# Nanobody mutations at the surface of ribosomal protein S18-alanine N-acetyltransferase

Target, the enzyme from Actinomycetota: MTPPLEIRRLTYADLPQVIAVERRAFGTPWSLAMFVLELSKPSGICLAAVREGRIVGYLVCSRYDVVWHVMNVAVDDRLLRGGIATALIERLFSIADGPGERYTLEVRTSNEAAIKLYERFGFRAAGRRQGYYHDNREDAVIMWRVAEEGAPGSAPPPENRAGTAETGAGTAG

Starting nanobody: EVQLVESGGGLVQAGESLRLSCAASGSISDILQMGWYRQPPGKQREGVAAISNDGITNYAESVKGRFAISKANAKNTVYLQMNSLRPEDTAVYYCKVNLKDEAYWGQGTQVTVSS

The predicted pose of the binder on its target:
Amino acid sequence: MTPPLEIRRLTYADLPQVIAVERRAFGTPWSLAMFVLELSKPSGICLAAVREGRIVGYLVCSRYDVVWHVMNVAVDDRLLRGGIATALIERLFSIADGPGERYTLEVRTSNEAAIKLYERFGFRAAGRRQGYYHDNREDAVIMWRVAEEGAPGSAPPPENRAGTAETGAGTAG
Amino acid sequence: EVQLVESGGGLVQAGESLRLSCAASGSISDILQMGWYRQPPGKQREGVAAISNDGITNYAESVKGRFAISKANAKNTVYLQMNSLRPEDTAVYYCKVNLKDEAYWGQGTQVTVSS
């Protein structure tokens, strides 16, 4: 039996656990200061995935102009099975979807698992930023999703393949 | 918790107007967007109009030019003015209020447009 998963607002008190997950999930992790900045934004959506009282994933999304920018999506690499990223993204869509709403993100060209996940949620590749990632000069794929007119989003089935995935949607902020 | 109170539905003839309102109350903070969805008979729920906290509006193509969304910030209330109503506008209309961590839905109000 899988323990229940809670999706709730990410808080400042969560940040010690978030930083630990971030450092395990990414080669170029966000700093504490970056998380504090994003939590302080009035128009942002910051979500925590919690299981048995522990942070097992998080999502940070910012609104610029009329576009939702998915800035960071992370799942504890020891818990990659079980649909945690799916639950976070589904909650984001339940909150932010509406007529005319659009989402964008950046993802490493090498991160095939994250690209496949985002494609299942209706993101499509729409461009490339050359040399975007400073650590290895890797390109970013720019992906866009347009909320379907009128329909509440239906999530695809949870991704069943295990693996460490860098699901940070870029650090364009 | 947040509670939504919808009003303004009813039965009208084609070409007439209705104004829906939805007042949000309770533990409200950080409203990002307010909007209206509708579910026509036998069809899936579809978005109609939304207004963001910064006042930007979006409309479904089928209602553009006929419907207008507005809000009263001090009252946490959103309005939908529906002009030039058509029989295909017949639906249950739902208010949706998006907070930073969760969205809330009203119970719906029936709008019926007779030919």
């Amino acid at each position: 039996m899988t323990p229940p998963l809670e999706i709730r607002r990410l808080t400042y008190a969560d940040l010690p656990q978030v930083i630990a997950v971030e450092r395990r999930a990414f080669g170029t992790p966000w700093s504490l200061a970056m998380f504090v900045l994003e939590l302080s934004k009035p128009s942002g959506i910051c979500l925590a995935a919690v299981r048995e009282g522990r942070i097992v994933g998080y999502l940070v999304c910012s609104r610029y102009d009329v576009v939702w920018h998915v800035m960071n999506v992370a799942v504890d690499d020891r818990l990659l099975r079980g649909g945690i990223a799916t639950a976070l993204i589904e909650r984001l869509f339940s909150i932010a979807d509406g007529p005319g709403e659009r989402y964008t993100l950046e993802v490493r060209t090498s991160n095939e698992a994250a690209i496949k996940l985002y494609e299942r949620f209706g993101f499509r590749a729409a461009g490339r930023r050359q040399g975007y990632y400073h650590d290895n000069r890797e390109d970013a794929v720019i992906m866009w999703r347009v909320a379907e007119e009128g329909a509440p989003g239906s999530a695809p089935p949870p991704e069943n393949r295990a693996g460490t995935a860098e699901t940070g949607a870029g650090t364009a902020g | 918790e947040v509670q939504l109170v919808e009003s303004g539905g009813g039965l009208v003839q084609a070409g007439e107007s209705l104004r829906l309102s939805c007042a949000a109350s309770g533990s409200i903070s950080d409203i990002l967007q307010m909007g209206w969805y509708r579910q026509p008979p036998g069809k899936q729920r579809e978005g109609v109009a939304a207004i963001s906290n910064d006042g930007i509006t979006n409309y479904a193509e089928s209602v553009k030019g006929r419907f207008a969304i507005s809000k009263a910030n001090a009252k946490n209330t959103v309005y939908l003015q529906m002009n030039s109503l058509r029989p295909e506008d017949t639906a249950v209309y739902y208010c949706k209020v998006n907070l930073k961590d969760e969205a809330y839905w009203g119970q719906g109000t029936q709008v019926t447009v007779s030919s």

The site includes a helix carrying the target's Ser94 to Ala96, the loop from Asp97 to Glu101, a patch around Ser43, Ile45 and Trp68, and the basic residues Arg9 and Arg63. Initially, the nanobody's CDR3 hydrogen-bonds to the helix backbone, while CDR1 reaches the target's Arg9, Ile45 and Glu101.

All structures and binding outcomes here are computational predictions, not measurements. Numbering is sequential along each chain, without an antibody scheme. Mutations are always in the nanobody, and each variant is compared with the working design, the best so far.

## The helix end and neighbouring loop

Asn98 to Ser, in CDR3, is predicted to boost binding greatly, and this variant becomes the working design. Serine keeps asparagine's contact and backbone hydrogen bond with the target's Ile95, while the nanobody's Asp101 gains a salt bridge to the target's Arg9. The shorter side chain may let CDR3 settle more closely.

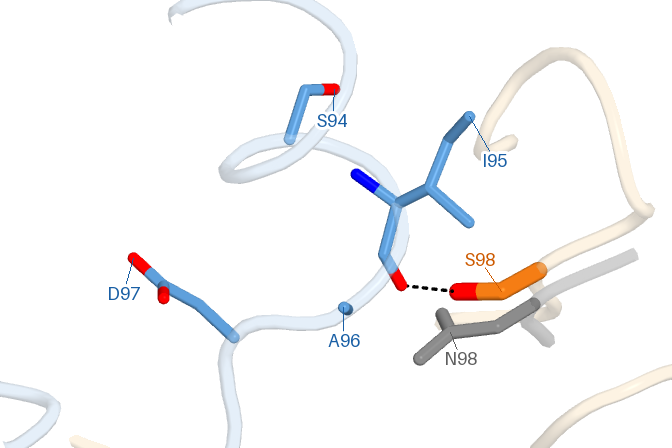
Asn98 to Ser near the target's Ile95, with the old side chain gray, the new one orange and target residues blue. Each close-up shows one of several predicted models, with close polar atoms joined by dashes; the text follows the consensus of the predictions, so the two can differ.

Asn53 to Ser and Asn58 to Tyr in CDR2, with Ser98 to Trp, send computed binding sharply down. No reliable pose emerges. Tryptophan may be too bulky for serine's place against the target's Ile95, though no mutation is isolated.

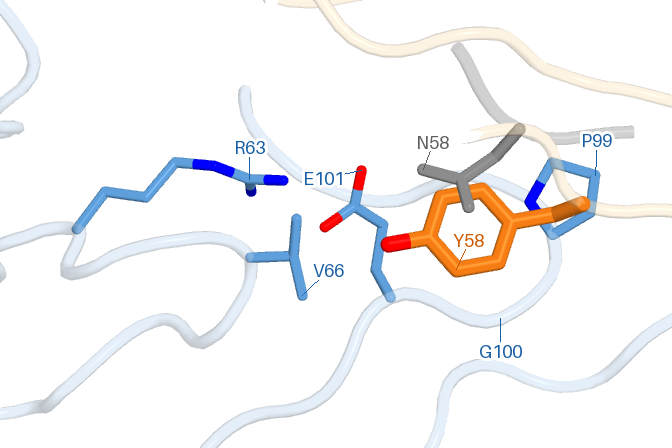
Asn58 to Tyr near the target's Pro99 and Gly100.

A CDR3 variant combining Lys96 to Arg, Ser98 to Thr and Leu99 to Glu is predicted to diminish binding greatly. Arginine retains lysine's backbone bonds to the target's Ser94 and Asp97 and adds Ile95 and Pro152. Threonine still touches the target's Ile95 but loses the hydrogen bond, a possible cost despite the new contacts.

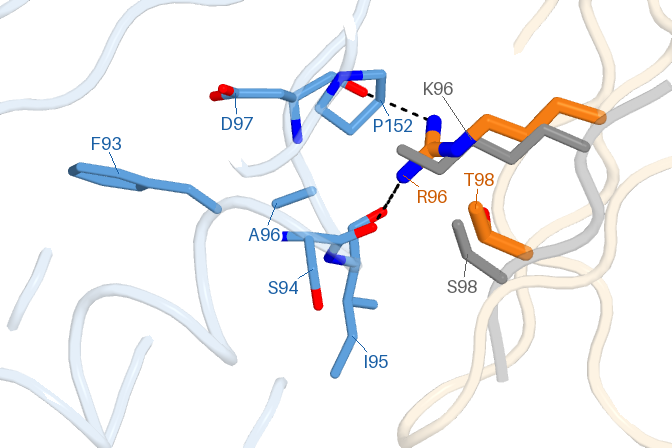
Lys96 to Arg and Ser98 to Thr beside the target's Ser94 to Asp97.

With Ile56 to Phe, Asn58 to Asp and Ser98 to Asp, computed binding falls steeply. The model cannot place this variant with confidence. The aspartates replace neutral residues that lay against the target's Pro99, Gly100 and Ile95, where charge may be poorly accommodated.

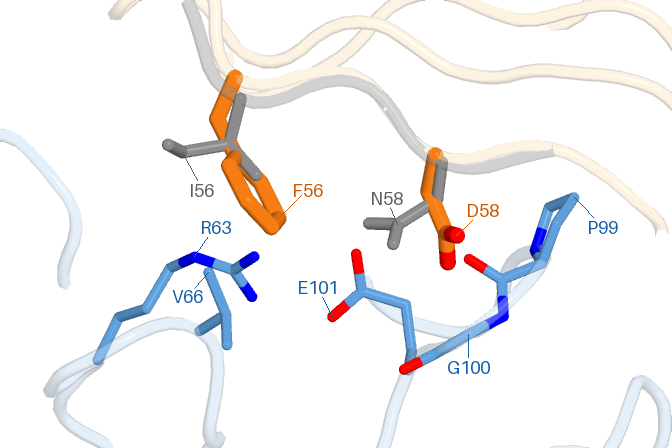
Asn58 to Asp and Ile56 to Phe, laid onto the earlier pose near the target's Val66 and Pro99.

## CDR1 and CDR3 around Arg9 and Glu101

Ser29 to Tyr and Gln33 to Arg in CDR1, with Asp101 to Leu, are predicted to diminish binding substantially. Arg33 replaces a hydrogen bond to the target's Glu101 with a salt bridge. Leu101, however, cannot pair with the target's Arg9 and touches Arg8 instead, which may outweigh that gain.

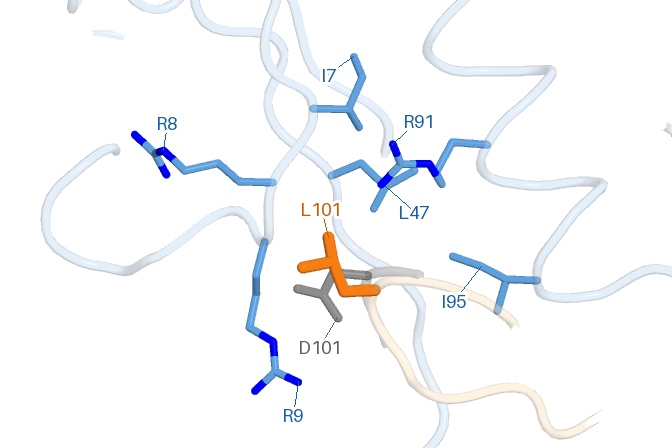
Asp101 to Leu near the target's Arg8 and Arg9.

Combining Gln33 to Arg, Ser98 to Asn and Lys100 to Ala takes computed binding far down. The pose is uncertain. This variant reverses the helpful serine mutation and removes a lysine that bonded to the target's backbone at Lys41 and Pro42, so the arginine need not be responsible.

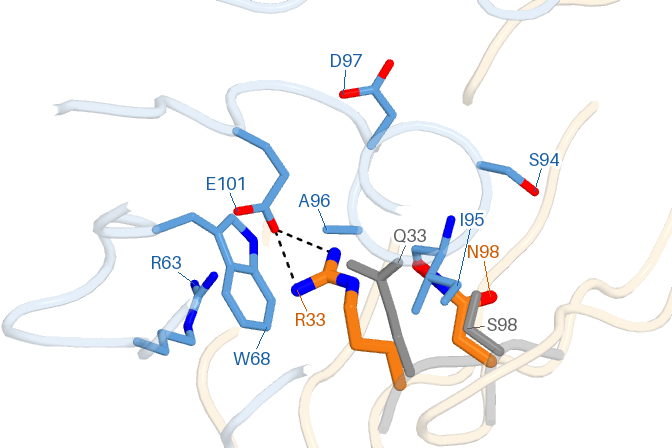
Gln33 to Arg and Ser98 to Asn near the target's Ile95 and Glu101.

Computed binding goes down with Ser29 to Arg, Leu99 to Ser and Asp101 to Tyr. Positions 29 and 99 contribute little contact before or after. Tyrosine rests against the target's Arg9 without aspartate's salt bridge, again suggesting that the negative charge matters.

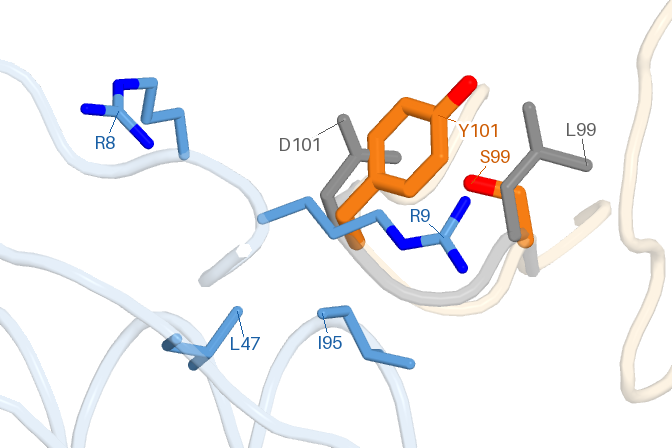
Asp101 to Tyr and Leu99 to Ser near the target's Arg9 and Ile95.

## The patch around Ile45 and Trp68

Leu32 to Ile, in CDR1, leaves computed binding essentially unchanged, and leucine stays. Contact shifts from the target's Ser43 and Ile45 to Trp68, so this patch seems to accept either aliphatic shape.

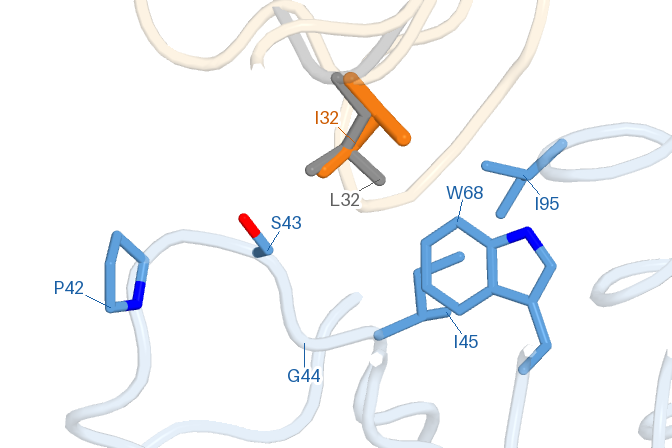
Leu32 to Ile near the target's Ser43, Ile45 and Trp68.

Ser29 to Asn, Leu32 to Arg and Asn53 to Ile together are predicted to diminish binding markedly. Arginine brings charge against the target's Trp68, while the other new residues find no lasting partner. CDR3 also loses its salt bridge to the target's Arg9 and its backbone bond to Lys41, suggesting a wider disturbance.

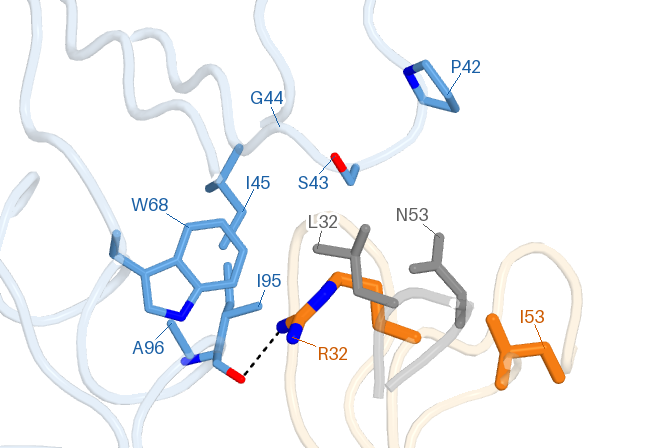
Leu32 to Arg and Asn53 to Ile near the target's Ser43 and Trp68.

## Arg63, Glu101 and the surrounding surface

Gln33 to Lys, Ser52 to Asn and Ile56 to Thr are predicted to boost binding, and all three enter the working design. Lys33 forms a salt bridge with the target's Glu101, where glutamine only hydrogen-bonded, and bonds to the Ala96 backbone.

In CDR2, positions 52 and 56 previously made little contact. Now Asn52 bonds to the target's Glu101, Thr56 bonds to its Arg63, and the nanobody's Asp54 gains a salt bridge to that arginine. This polar network plausibly explains the gain, although no single mutation can be credited.

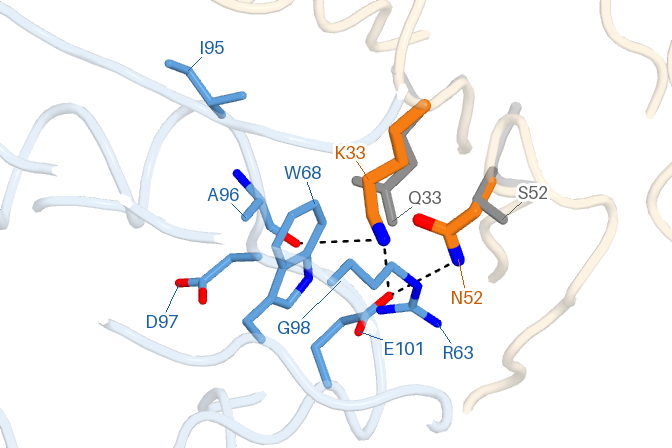
Gln33 to Lys and Ser52 to Asn near the target's Arg63, Ala96 and Glu101.

Tyr59 to Lys, Ser98 to Lys and Asp101 to Asn drive computed binding far down. No dependable pose is found. A long, charged residue replaces the serine at the target's Ile95, and the charge pairing with Arg9 is removed; either could contribute.

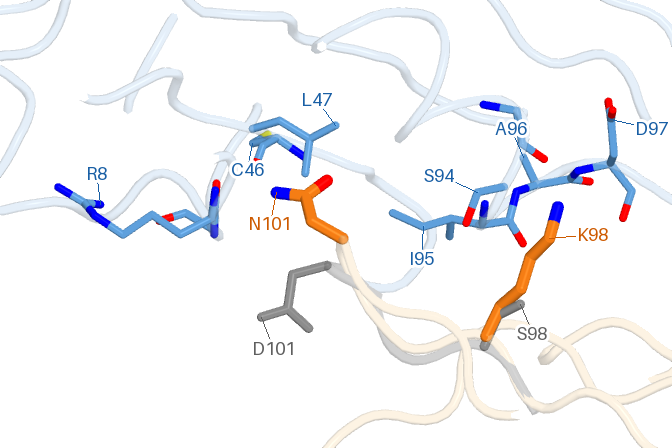
Asp101 to Asn and Ser98 to Lys, laid onto the earlier pose near the target's Arg9 and Ile95.

Asp54 to Trp is predicted to diminish binding. The ring lies against the target's Ser43 and Arg63 but gives up the salt bridge, and the neighbouring Asn52 and Asn53 lose hydrogen bonds. Added bulk appears a poor substitute for this polar network.

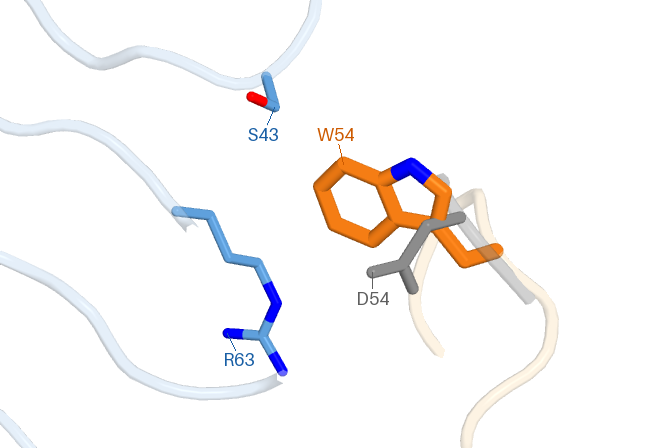
Asp54 to Trp near the target's Ser43 and Arg63.

With Leu32 to Arg alone, computed binding drops sharply. Arginine bonds to the target's backbone at Ser43 and Gly44 and still touches Ile45, but leaves Trp68. The nanobody's Asn52 and Asn53 lose hydrogen bonds, and its Lys100 sits near the target's like-charged Arg9. A compact hydrophobic residue probably keeps the surrounding loops better seated.

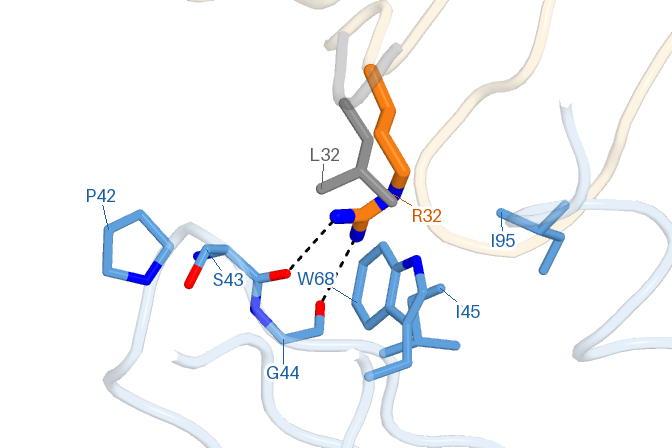
Leu32 to Arg near the target's Ser43, Gly44, Ile45 and Trp68.

Thr56 to Ser makes no appreciable difference to computed binding, so threonine stays. The hydroxyl still bonds to the target's Arg63, and the lost contact with Val66 seems dispensable.

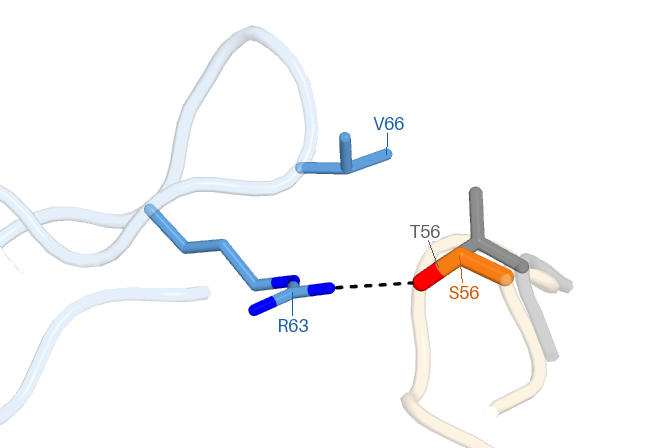
Thr56 to Ser near the target's Arg63 and Val66.

Lys33 to Asp is predicted to diminish binding severely. The model gives no trustworthy pose. Reversing the charge removes the salt bridge partner of the target's Glu101 and probably introduces repulsion.

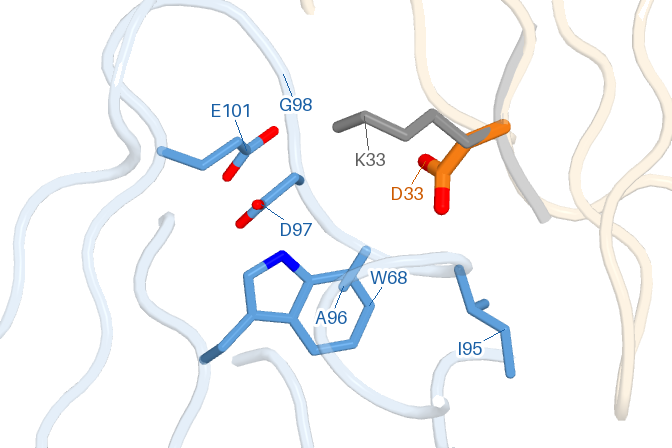
Lys33 to Asp, laid onto the earlier pose near the target's Ala96 and Glu101.

## Across the paratope

Under Leu32 to Arg, Asn58 to Lys and Ala103 to Asn, computed binding goes far down. The placement is unresolved. Positions 58 and 103 only grazed the target beforehand, and Arg32 alone already causes a large predicted loss, so it may suffice here.

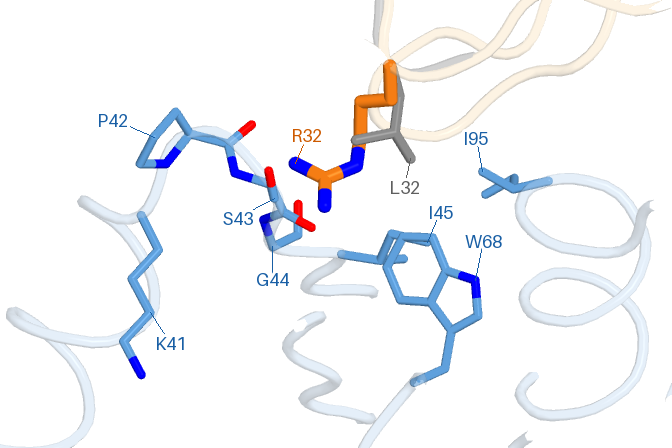
Leu32 to Arg, laid onto the earlier pose near the target's Ile45 and Trp68.

Ser98 to Asp by itself is predicted to diminish binding greatly. No convincing pose remains. Serine can donate a hydrogen bond to the backbone of the target's Ile95, whereas charged aspartate cannot and may be repelled by carbonyl oxygens at the helix end.

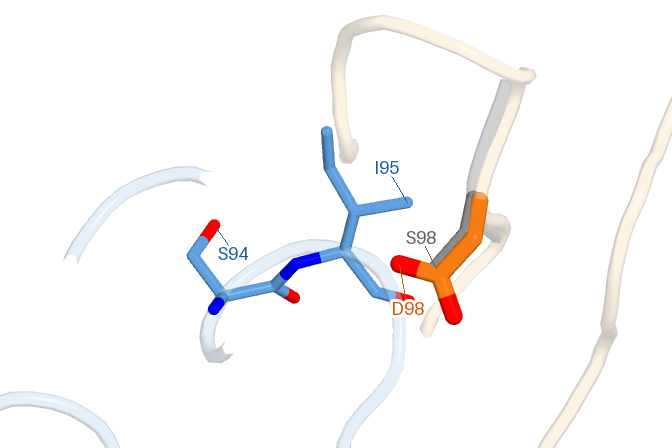
Ser98 to Asp, laid onto the earlier pose near the target's Ser94 and Ile95.

Thr56 to Asp, Asn58 to Tyr and Tyr59 to Lys bring computed binding down. Aspartate turns the hydrogen bond with the target's Arg63 into a salt bridge, Tyr58 lies more fully against Pro99 and Gly100, and position 59 loses only a marginal contact. These contacts do not explain the decline.

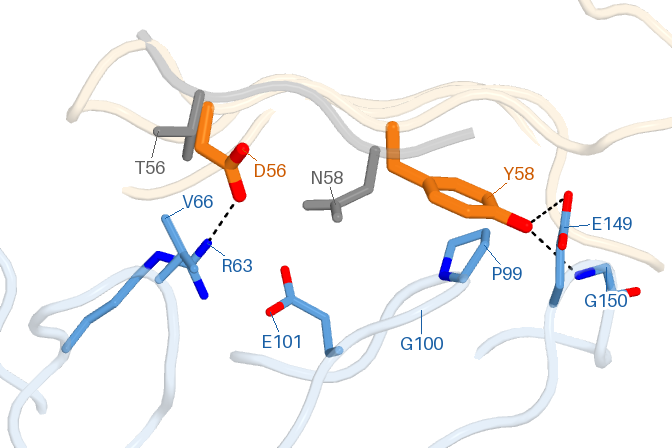
Asn58 to Tyr and Thr56 to Asp near the target's Arg63, Pro99 and Gly100.

## What the predictions favor

The best design carries Gln33 to Lys, Ser52 to Asn, Ile56 to Thr and Asn98 to Ser. Its modelled interface is confident, and computed binding is far above that of the start.

Final nanobody: EVQLVESGGGLVQAGESLRLSCAASGSISDILKMGWYRQPPGKQREGVAAINNDGTTNYAESVKGRFAISKANAKNTVYLQMNSLRPEDTAVYYCKVSLKDEAYWGQGTQVTVSS

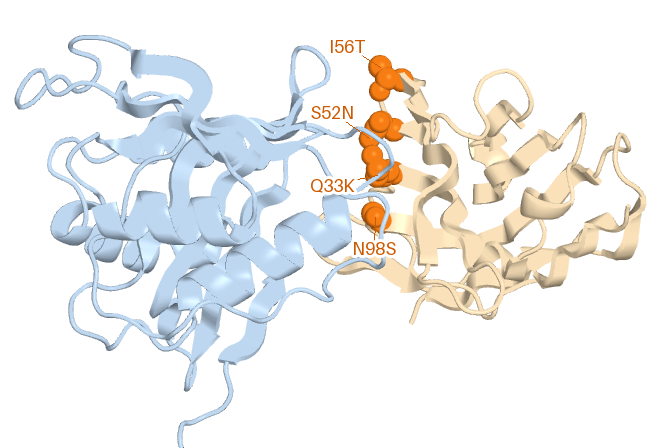
The final complex, with the target pale blue, the nanobody pale orange and side chains that differ from the start as orange spheres.

The predictions favor a small hydrogen-bond donor at nanobody position 98, against the target's Ile95, and leucine or isoleucine at 32, against the Ile45 and Trp68 patch. They also favor complementary charges: the nanobody's Lys33 for the target's Glu101, Asp54 for Arg63 and, less directly tested, Asp101 for Arg9.

Around these, the design uses Asn52 and a hydroxyl at 56 to extend the polar network. It retains Lys96 and Lys100 for bonds to the target's backbone, and Asp30 as a further partner for Arg9.

The clearest things to avoid are aspartate at 33 or 98, arginine at 32 and tryptophan at 54. Extra contacts alone do not raise predicted binding, particularly when they come at the expense of existing polar bonds.